User: How does a nanobody grip a site where acidic and basic side chains sit beside a histidine, exposed backbone and only small nonpolar patches? The target is a MarR family DNA-binding transcriptional regulator from Saccharopolyspora.

Target sequence: MTGAAAEKRRAPDSSAETTPSPTDLLAQLTQVSRQADRHLESVLAEFGLHTWEYDVLAALRHDGEPYEMCPGTIGGRLGVSNSAMTNRITRLEKSGLVGRHLSPTNRRIVIIRLTDTGLDLVDRALSAHHEAARHVLDRIPAEDAASLGHLLGELGTALDAS

Starting nanobody: QVQLVESGGGLVQAGDSLRVSCAGSGFNFSIITMGWFRQAPGKEREFVASIRSGGNADYADSVRGRFTISRDNAESMMYLQMNSLKPEDTAVYYCAAAKYMFLDLTGPYYYNYWGQGTQVTVSS

In silico complex, binder last:
């Protein structure tokens, strides 16, 4: 782009020219989201965790005591197919981080639960993730961080309607 | 379309009990965290209770021990049983659903879908 494009951004009503185009805004969101993902990956590497492992463990932890869910529920919350979730759970079980149990009321239903090892690991990873996120967001005024959160919620709702 | 519809509000006297209900549709209710918020005139919307997909609940200190949140995933219903009601419980009660997973669900920011509210009035 030539200097003419830069000069157009300085028109008298600057509010319209300070707003990125819709495609640029959504592309920026995608790139920032990828930056955040890579930042999390570096934090999780210190715990020997891949993001998908963390996601499963965190979902169980988020559900509260006794930290258990059916595989279909985990998959639904994470947007993961049933076959992929079965494979992930098998690998986490081999790592000693989750266990499989039959439902006491229906022996055809498998329940996935954090082990003591899995709970300890995810709590430490969650704490580290929180501290890493706090360190990043300390560079942003609290009022602006709150506004960002609100706008992300509105954008998510708009994308659902599309 | 996602819809949350509250019902069961009304006028009661202090010390009475009341149960409000929320019907959810247009989303997978069984995997979503649900919550109740309330708003008194001239005040900001405040957290009352939340319930995770597996049934674990959290409560605001002001209602702990008096209110019980529950859910019926098969019927896509959430309930709030309110016992020992006080005049300060007077408010519009809102049903809410959280699209994203968060550990702390006490702020309205965490909820993406909201009902229209049901009025609960507690007279002295």
């Amino acid at each position: 782009m030539t200097g003419a494009a830069a000069e157009k951004r300085r028109a008298p009503d600057s509010s319209a020219e300070t707003t990125p185009s819709p495609t640029d805004l959504l592309a920026q969101l995608t790139q920032v989201s990828r930056q955040a993902d890579r930042h999390l990956e570096s934090v999780l590497a210190e715990f020997g965790l891949h993001t998908w492992e963390y996601d499963v463990l965190a979902a169980l932890r988020h559900d509260g005591e006794p930290y258990e869910m059916c595989p279909g529920t985990i998959g639904g919350r994470l947007g993961v197919s049933n076959s992929a979730m079965t494979n992930r759970i098998t690998r986490l079980e081999k790592s000693g981080l989750v266990g499989r149990h039959l439902s006491p009321t229906n022996r055809r239903i498998v329940i996935i639960r954090l082990t003591d090892t899995g709970l300890d690991l995810v709590d430490r990873a969650l704490s580290a993730h929180h501290e890493a996120a706090r360190h990043v967001l300390d560079r942003i005024p609290a009022e602006d961080a709150a506004s960002l959160g609100h706008l992300l919620g509105e954008l998510g709702t708009a994308l659902d309607a599309s | 379309q996602v819809q949350l519809v509250e019902s069961g509000g009304g006028l009661v006297q202090a010390g009475d009990s009341l149960r409000v209900s929320c019907a959810g549709s247009g989303f997978n209710f069984s995997i979503i965290t649900m919550g109740w918020f309330r708003q008194a005139p001239g005040k900001e919307r405040e957290f009352v209770a939340s319930i995770r997909s597996g049934g674990n609940a959290d409560y605001a200190d002001s209602v702990r021990g008096r209110f019980t949140i529950s859910r019926d995933n098969a019927e896509s219903m959430m309930y709030l049983q309110m016992n020992s009601l006080k005049p300060e419980d007077t408010a519009v009660y809102y049903c809410a659903a959280a699209k994203y997973m968060f550990l702390d669900l006490t702020g309205p920011y965490y909820y993406n879908y909201w009902g229209q509210g049901t009025q609960v009035t507690v007279s002295s």

Expert: It has to match polar groups while covering the nonpolar surface. All structures and outcomes here are computed, not measured. Numbering is sequential along each chain, with no antibody scheme.

Initially, I31 in the binder's CDR1 loop rests on target T73, G76 and R77. CDR2 hydrogen-bonds around target D63. In CDR3, M101 covers target A59, H62 and R77, while K99 forms a salt bridge with target D160.

User: What does G54→S do?

Expert: The modelled interaction gets stronger, and this design becomes the parent. Glycine bonds to target D63 through its backbone, whereas serine offers a hydroxyl, plausibly a better partner for that carboxylate. Binder S53 gives up its own bond to D63, and Y113 gains contact with target T157.

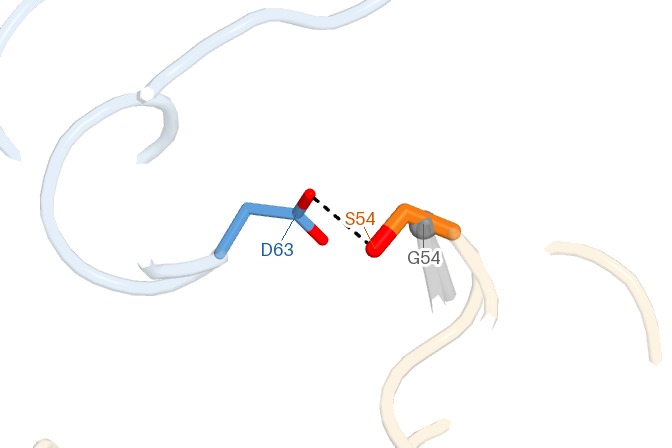
G54→S beside target D63, with the old side chain gray, the new one orange and target residues blue. In every panel, a dashed line is a polar contact in that particular model; a bond that most other predictions lack is treated as absent in the text.

User: And R52→H with K99→H?

Expert: The pair comes out far behind in the prediction. In the parent, R52 lies against target H62 and D63, and K99 pairs with target D160. Histidine is shorter and mostly neutral, so it may fill neither role, but there is no reliable binding pose to check.

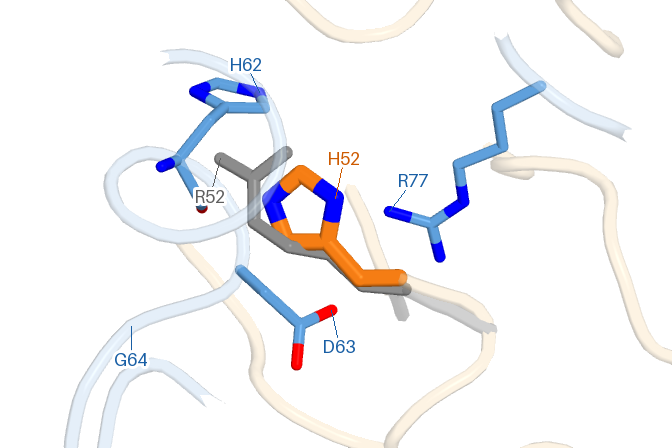
R52→H near target H62, D63, G64 and R77.

User: What about L105→P?

Expert: The modelled interaction weakens. Neither residue holds a steady target contact at this CDR3 position. Binder L103 leaves target H62, although F102 gains target A58 and Y109 gains target H150. Proline's constrained backbone may act indirectly by reshaping the loop.

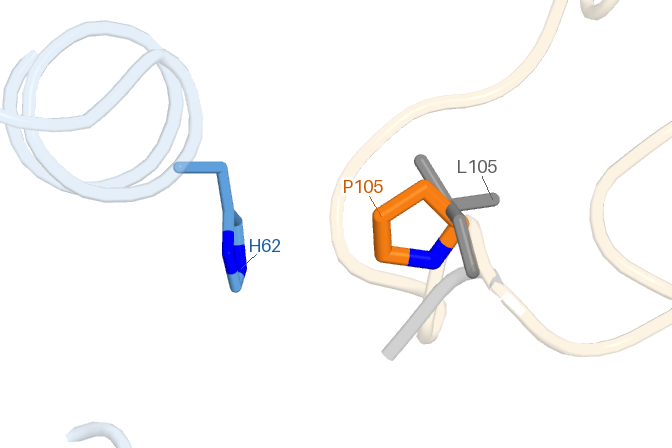
L105→P shown with target H62.

User: How do I31→H and Y100→L fare?

Expert: They fall far behind in the prediction, with no dependable placement of the binder. The parent's I31 covers target T73, G76 and R77, while Y100 only grazes target L152 and G156. A polar ring may suit the first patch poorly, but either edit could be responsible.

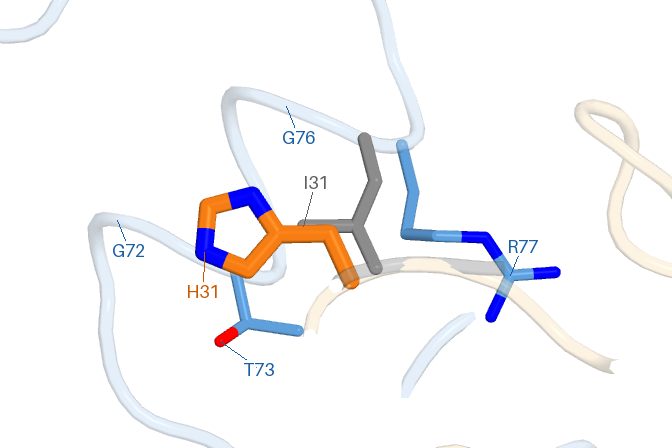
I31→H near target G72, T73, G76 and R77.

User: What happens with S53→P, S54→G and Y100→W?

Expert: The modelled interaction gets much weaker. Glycine removes the hydroxyl that bonds to target D63, while the other edits replace residues with only slight contact. No trustworthy pose emerges, so the cause stays unresolved.

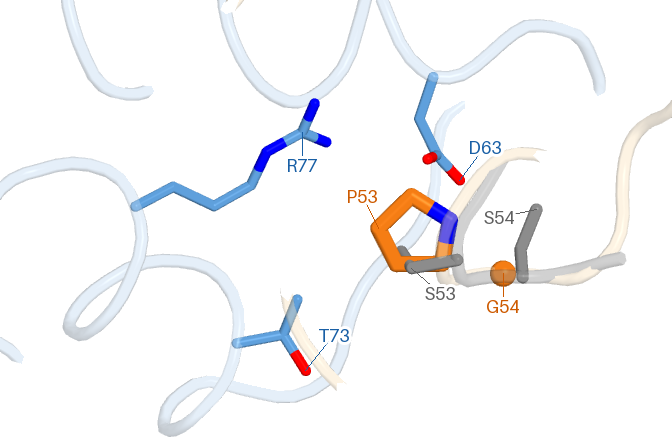
S53→P and S54→G near target D63, T73 and R77.

User: And S53→P with T33→D?

Expert: This round comes out ahead in the prediction, and both edits carry forward. Binder T33 only brushes target R77, but D33 forms a salt bridge with it. P53 rests against the same arginine, which serine hardly reaches, and N56 adds a bond to the backbone of target G64. Charge pairing and ring packing may both help, though neither is isolated.

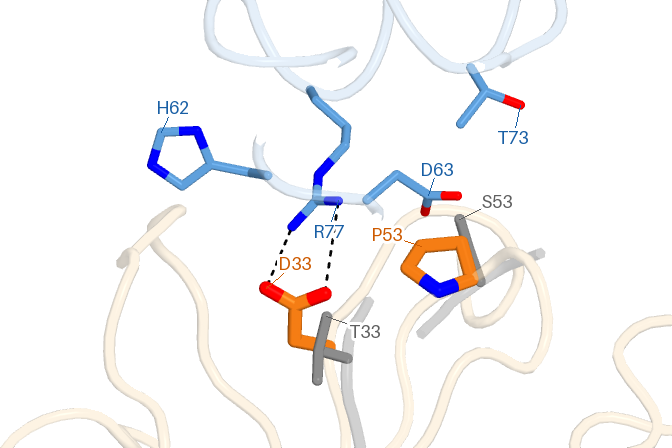
S53→P and T33→D near target H62, D63, T73 and R77.

User: What of K99→R, Y100→E and M101→P?

Expert: Together they greatly weaken the modelled interaction. R99 keeps the salt bridge to target D160, but E100 finds no steady partner. P101 contacts target H62 while abandoning methionine's cover of target A59 and R77. Lost packing or an unpaired charge could be the cost.

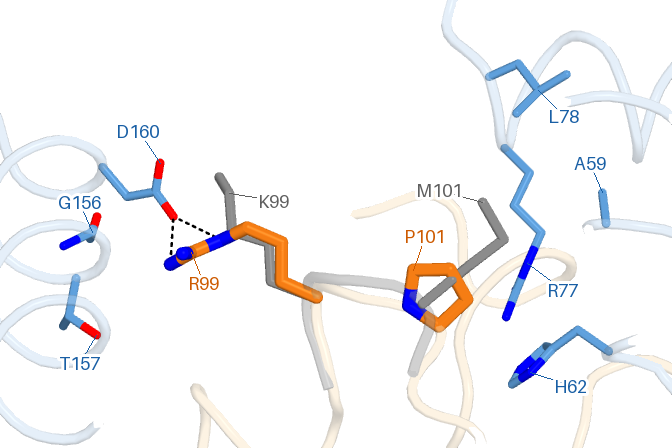
K99→R and M101→P with target residues including A59, H62, R77 and D160.

User: How about F102→W with L103→N?

Expert: The prediction is about level, so the parent stays. W102 loses phenylalanine's faint touch on target H62. N103 lies against that histidine as leucine does and adds a hydrogen bond, without a net benefit for the pair.

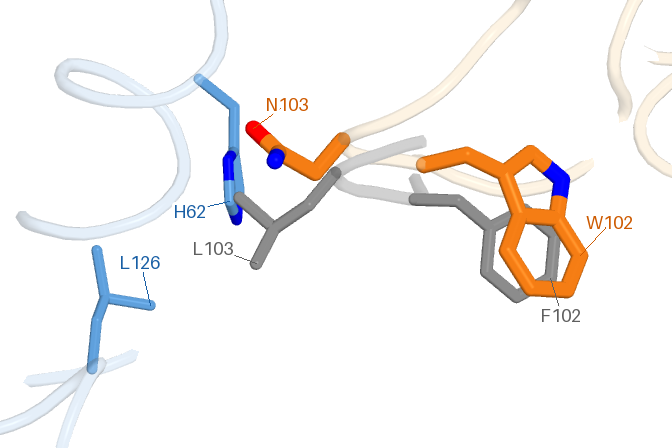
L103→N and F102→W near target H62 and L126.

User: And S54→N with F102→I?

Expert: These finish behind in the prediction. N54 bonds to the backbone of target D63 instead of its side chain, and the backbone of I102 bonds to target H62. Binder D33 and R52 gain bonds to that histidine too, but D33 now sits close to target D63. Repulsion between those acids may offset the gains.

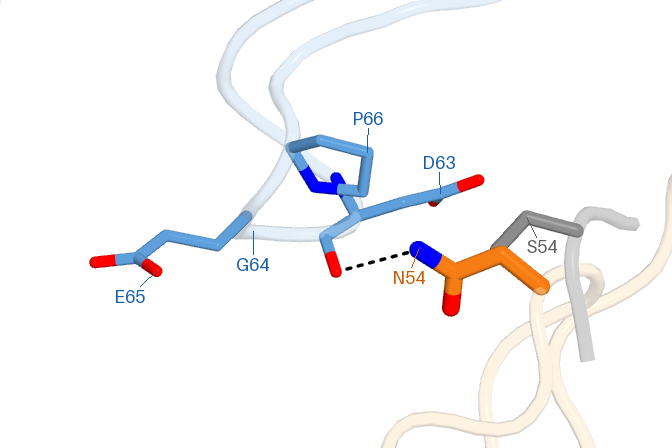
S54→N near target D63, G64, E65 and P66.

User: What do L105→P, Y109→P and Y110→G do?

Expert: They make the modelled interaction weaker. The binder shifts, with P105 settling against target A58, R61, H62 and L126. Position 109 loses its packing against target H150, and position 110 has no steady contact either way. The new contacts apparently do not repay the rearrangement of CDR3.

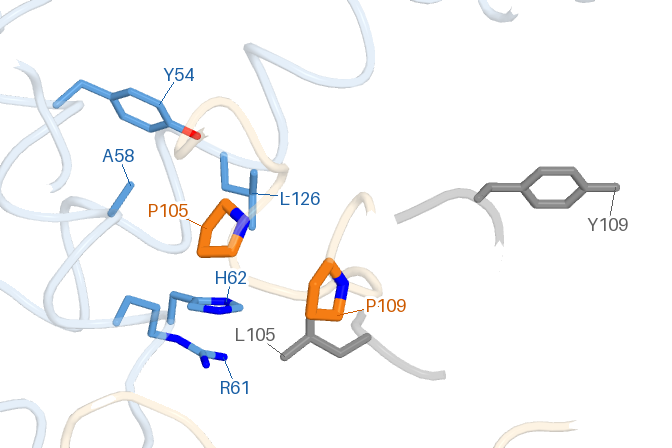
L105→P and Y109→P near target A58, R61, H62 and L126, with the old binder laid onto the new pose.

User: What about P53→L with L103→K?

Expert: The prediction puts them far behind. L53 spreads across target D63, T73 and R77, but K103 loses leucine's contact with target H62. Binder D33 again approaches the like charge of target D63. Either that or the lost packing could outweigh the wider coverage.

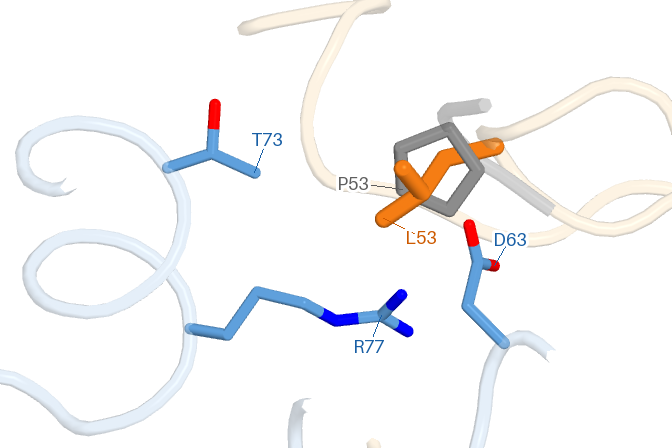
P53→L near target D63, T73 and R77.

User: And A98→K, L103→Q and L105→Y?

Expert: The modelled interaction strengthens, and all three join the parent. Their own contacts explain little: K98 grazes target H62, Q103 trades leucine's packing for light touches on target H62 and L126, and Y105 has no steady partner. The benefit may be indirect, since binder D33 gains a bond to target H62, P53 meets target T73, and K99 bonds to the backbone of target G156.

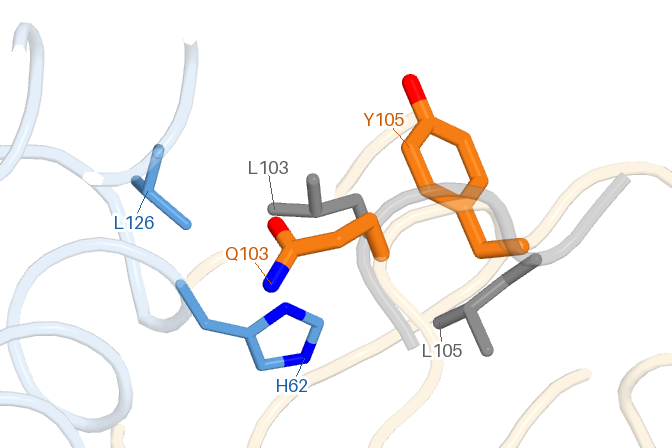
L103→Q and L105→Y near target H62 and L126.

User: What does Q103→K do alone?

Expert: It comes out behind in the prediction. Lysine still skims target H62 but loses the faint contact with target L126, too small a difference to explain much. A positive charge may be unwelcome here, which would also fit the earlier round containing K103.

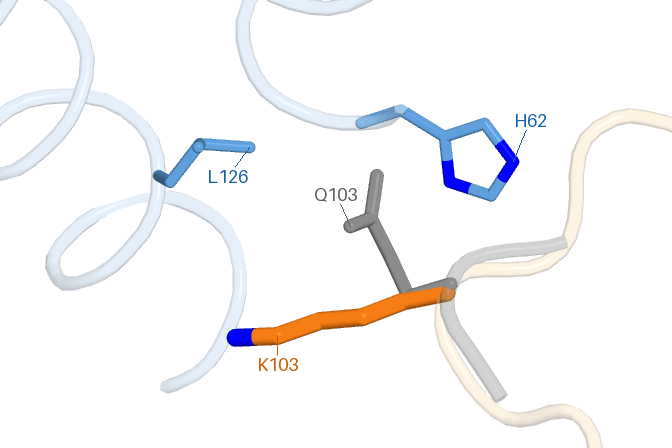
Q103→K near target H62 and L126.

User: How do I32→V, Q103→W and Y105→L fare?

Expert: The modelled interaction is essentially unchanged, and the parent stands. V32 brushes target R77 as isoleucine does, and L105 just reaches target H62. W103 covers target A58, R61, H62 and L126, while K99 loses its bond to target G156. Gains and losses may cancel.

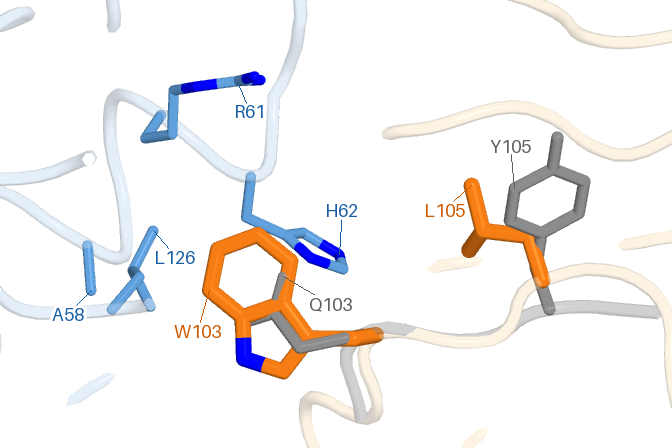
Q103→W and Y105→L near target A58, R61, H62 and L126.

User: What happens with I32→S, D33→T and M101→F?

Expert: A much weaker modelled interaction results. All three alter contact with target R77: S32 loses a slight touch, T33 replaces the salt bridge with a hydrogen bond, and F101 keeps that arginine but leaves target A59. The bonds from binder position 33 to target H62 and from K99 to target G156 also go. Lost charge pairing and poorer fit are both plausible causes.

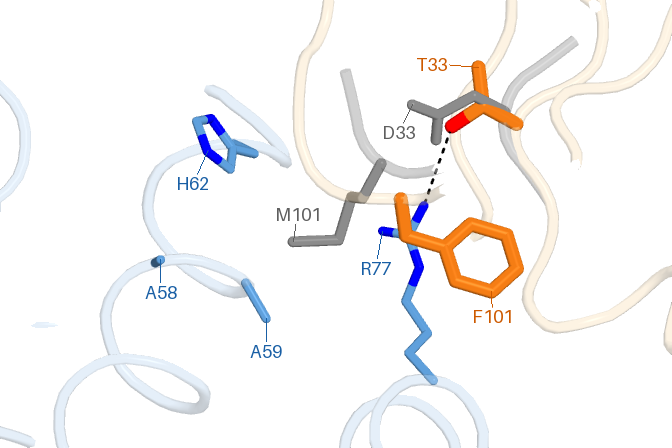
M101→F and D33→T near target A58, A59, H62 and R77.

User: And S54→G with K99→Y?

Expert: This round lands far behind in the prediction. G54 returns to bonding target D63 through its backbone. Y99 scarcely reaches target D160, losing the salt bridge and the bond to target G156. The first round suggests glycine costs something, and removing lysine's charge probably adds to that.

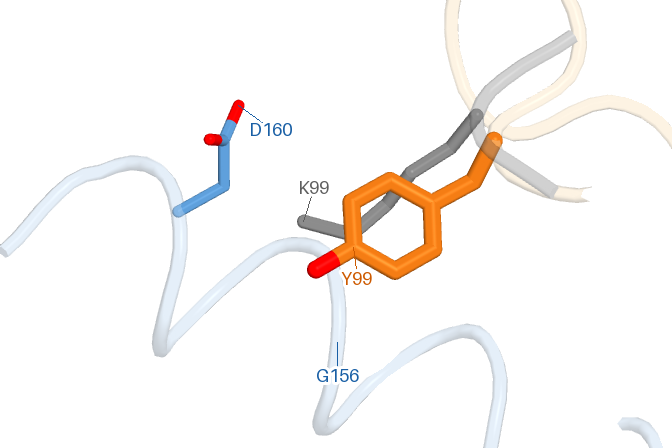
K99→Y near target G156 and D160.

User: What about I31→L with S54→Y?

Expert: The modelled interaction is weaker than the parent's. L31 covers the same patch as isoleucine but loses the backbone hydrogen bond to target R77. Binder Y54 leaves target D63 to lie against target M69 and T73, bonding to the latter and to the backbone of target C70. Those contacts seem not to replace the lost bonds.

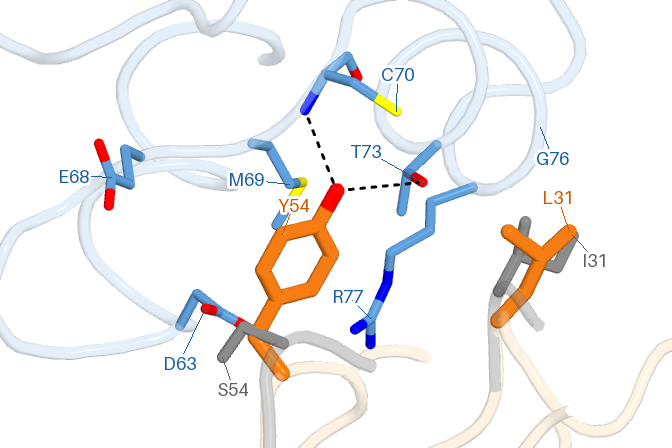
I31→L and S54→Y with target residues including D63, M69, C70, T73 and R77.

User: Which design is best overall?

Expert: The parent carrying T33→D, S53→P, G54→S, A98→K, L103→Q and L105→Y. It comes out far ahead of the start in the prediction, with moderate confidence in its modelled interface.

Final nanobody: QVQLVESGGGLVQAGDSLRVSCAGSGFNFSIIDMGWFRQAPGKEREFVASIRPSGNADYADSVRGRFTISRDNAESMMYLQMNSLKPEDTAVYYCAAKKYMFQDYTGPYYYNYWGQGTQVTVSS

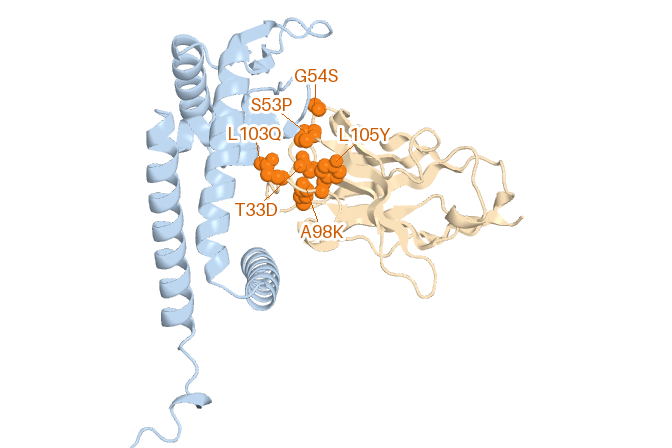
The final complex, with the target pale blue, the binder pale orange and side chains that differ from the start as orange spheres.

User: So what does this target want from a binder?

Expert: The predictions favor surrounding target R77 with an acid at binder position 33 and nonpolar side chains at I31 and M101, with P53 against nearby target T73. Around target D63, they favor a small hydroxyl at binder position 54, flanked by R52 and N56. Farther along, binder K99 supplies a positive charge for target D160, and aromatic Y109 covers target G149 and H150. Apart from S54, these preferences rest on contacts and combined edits.

The predictions disfavor lysine at binder position 103, proline at 105, and combinations that remove either salt bridge or push binder D33 toward target D63. Extra contact from larger side chains at binder positions 53, 54 or 103 brings no predicted gain in the combinations tried, so matched charges and well-placed hydrogen bonds appear to matter more than added bulk.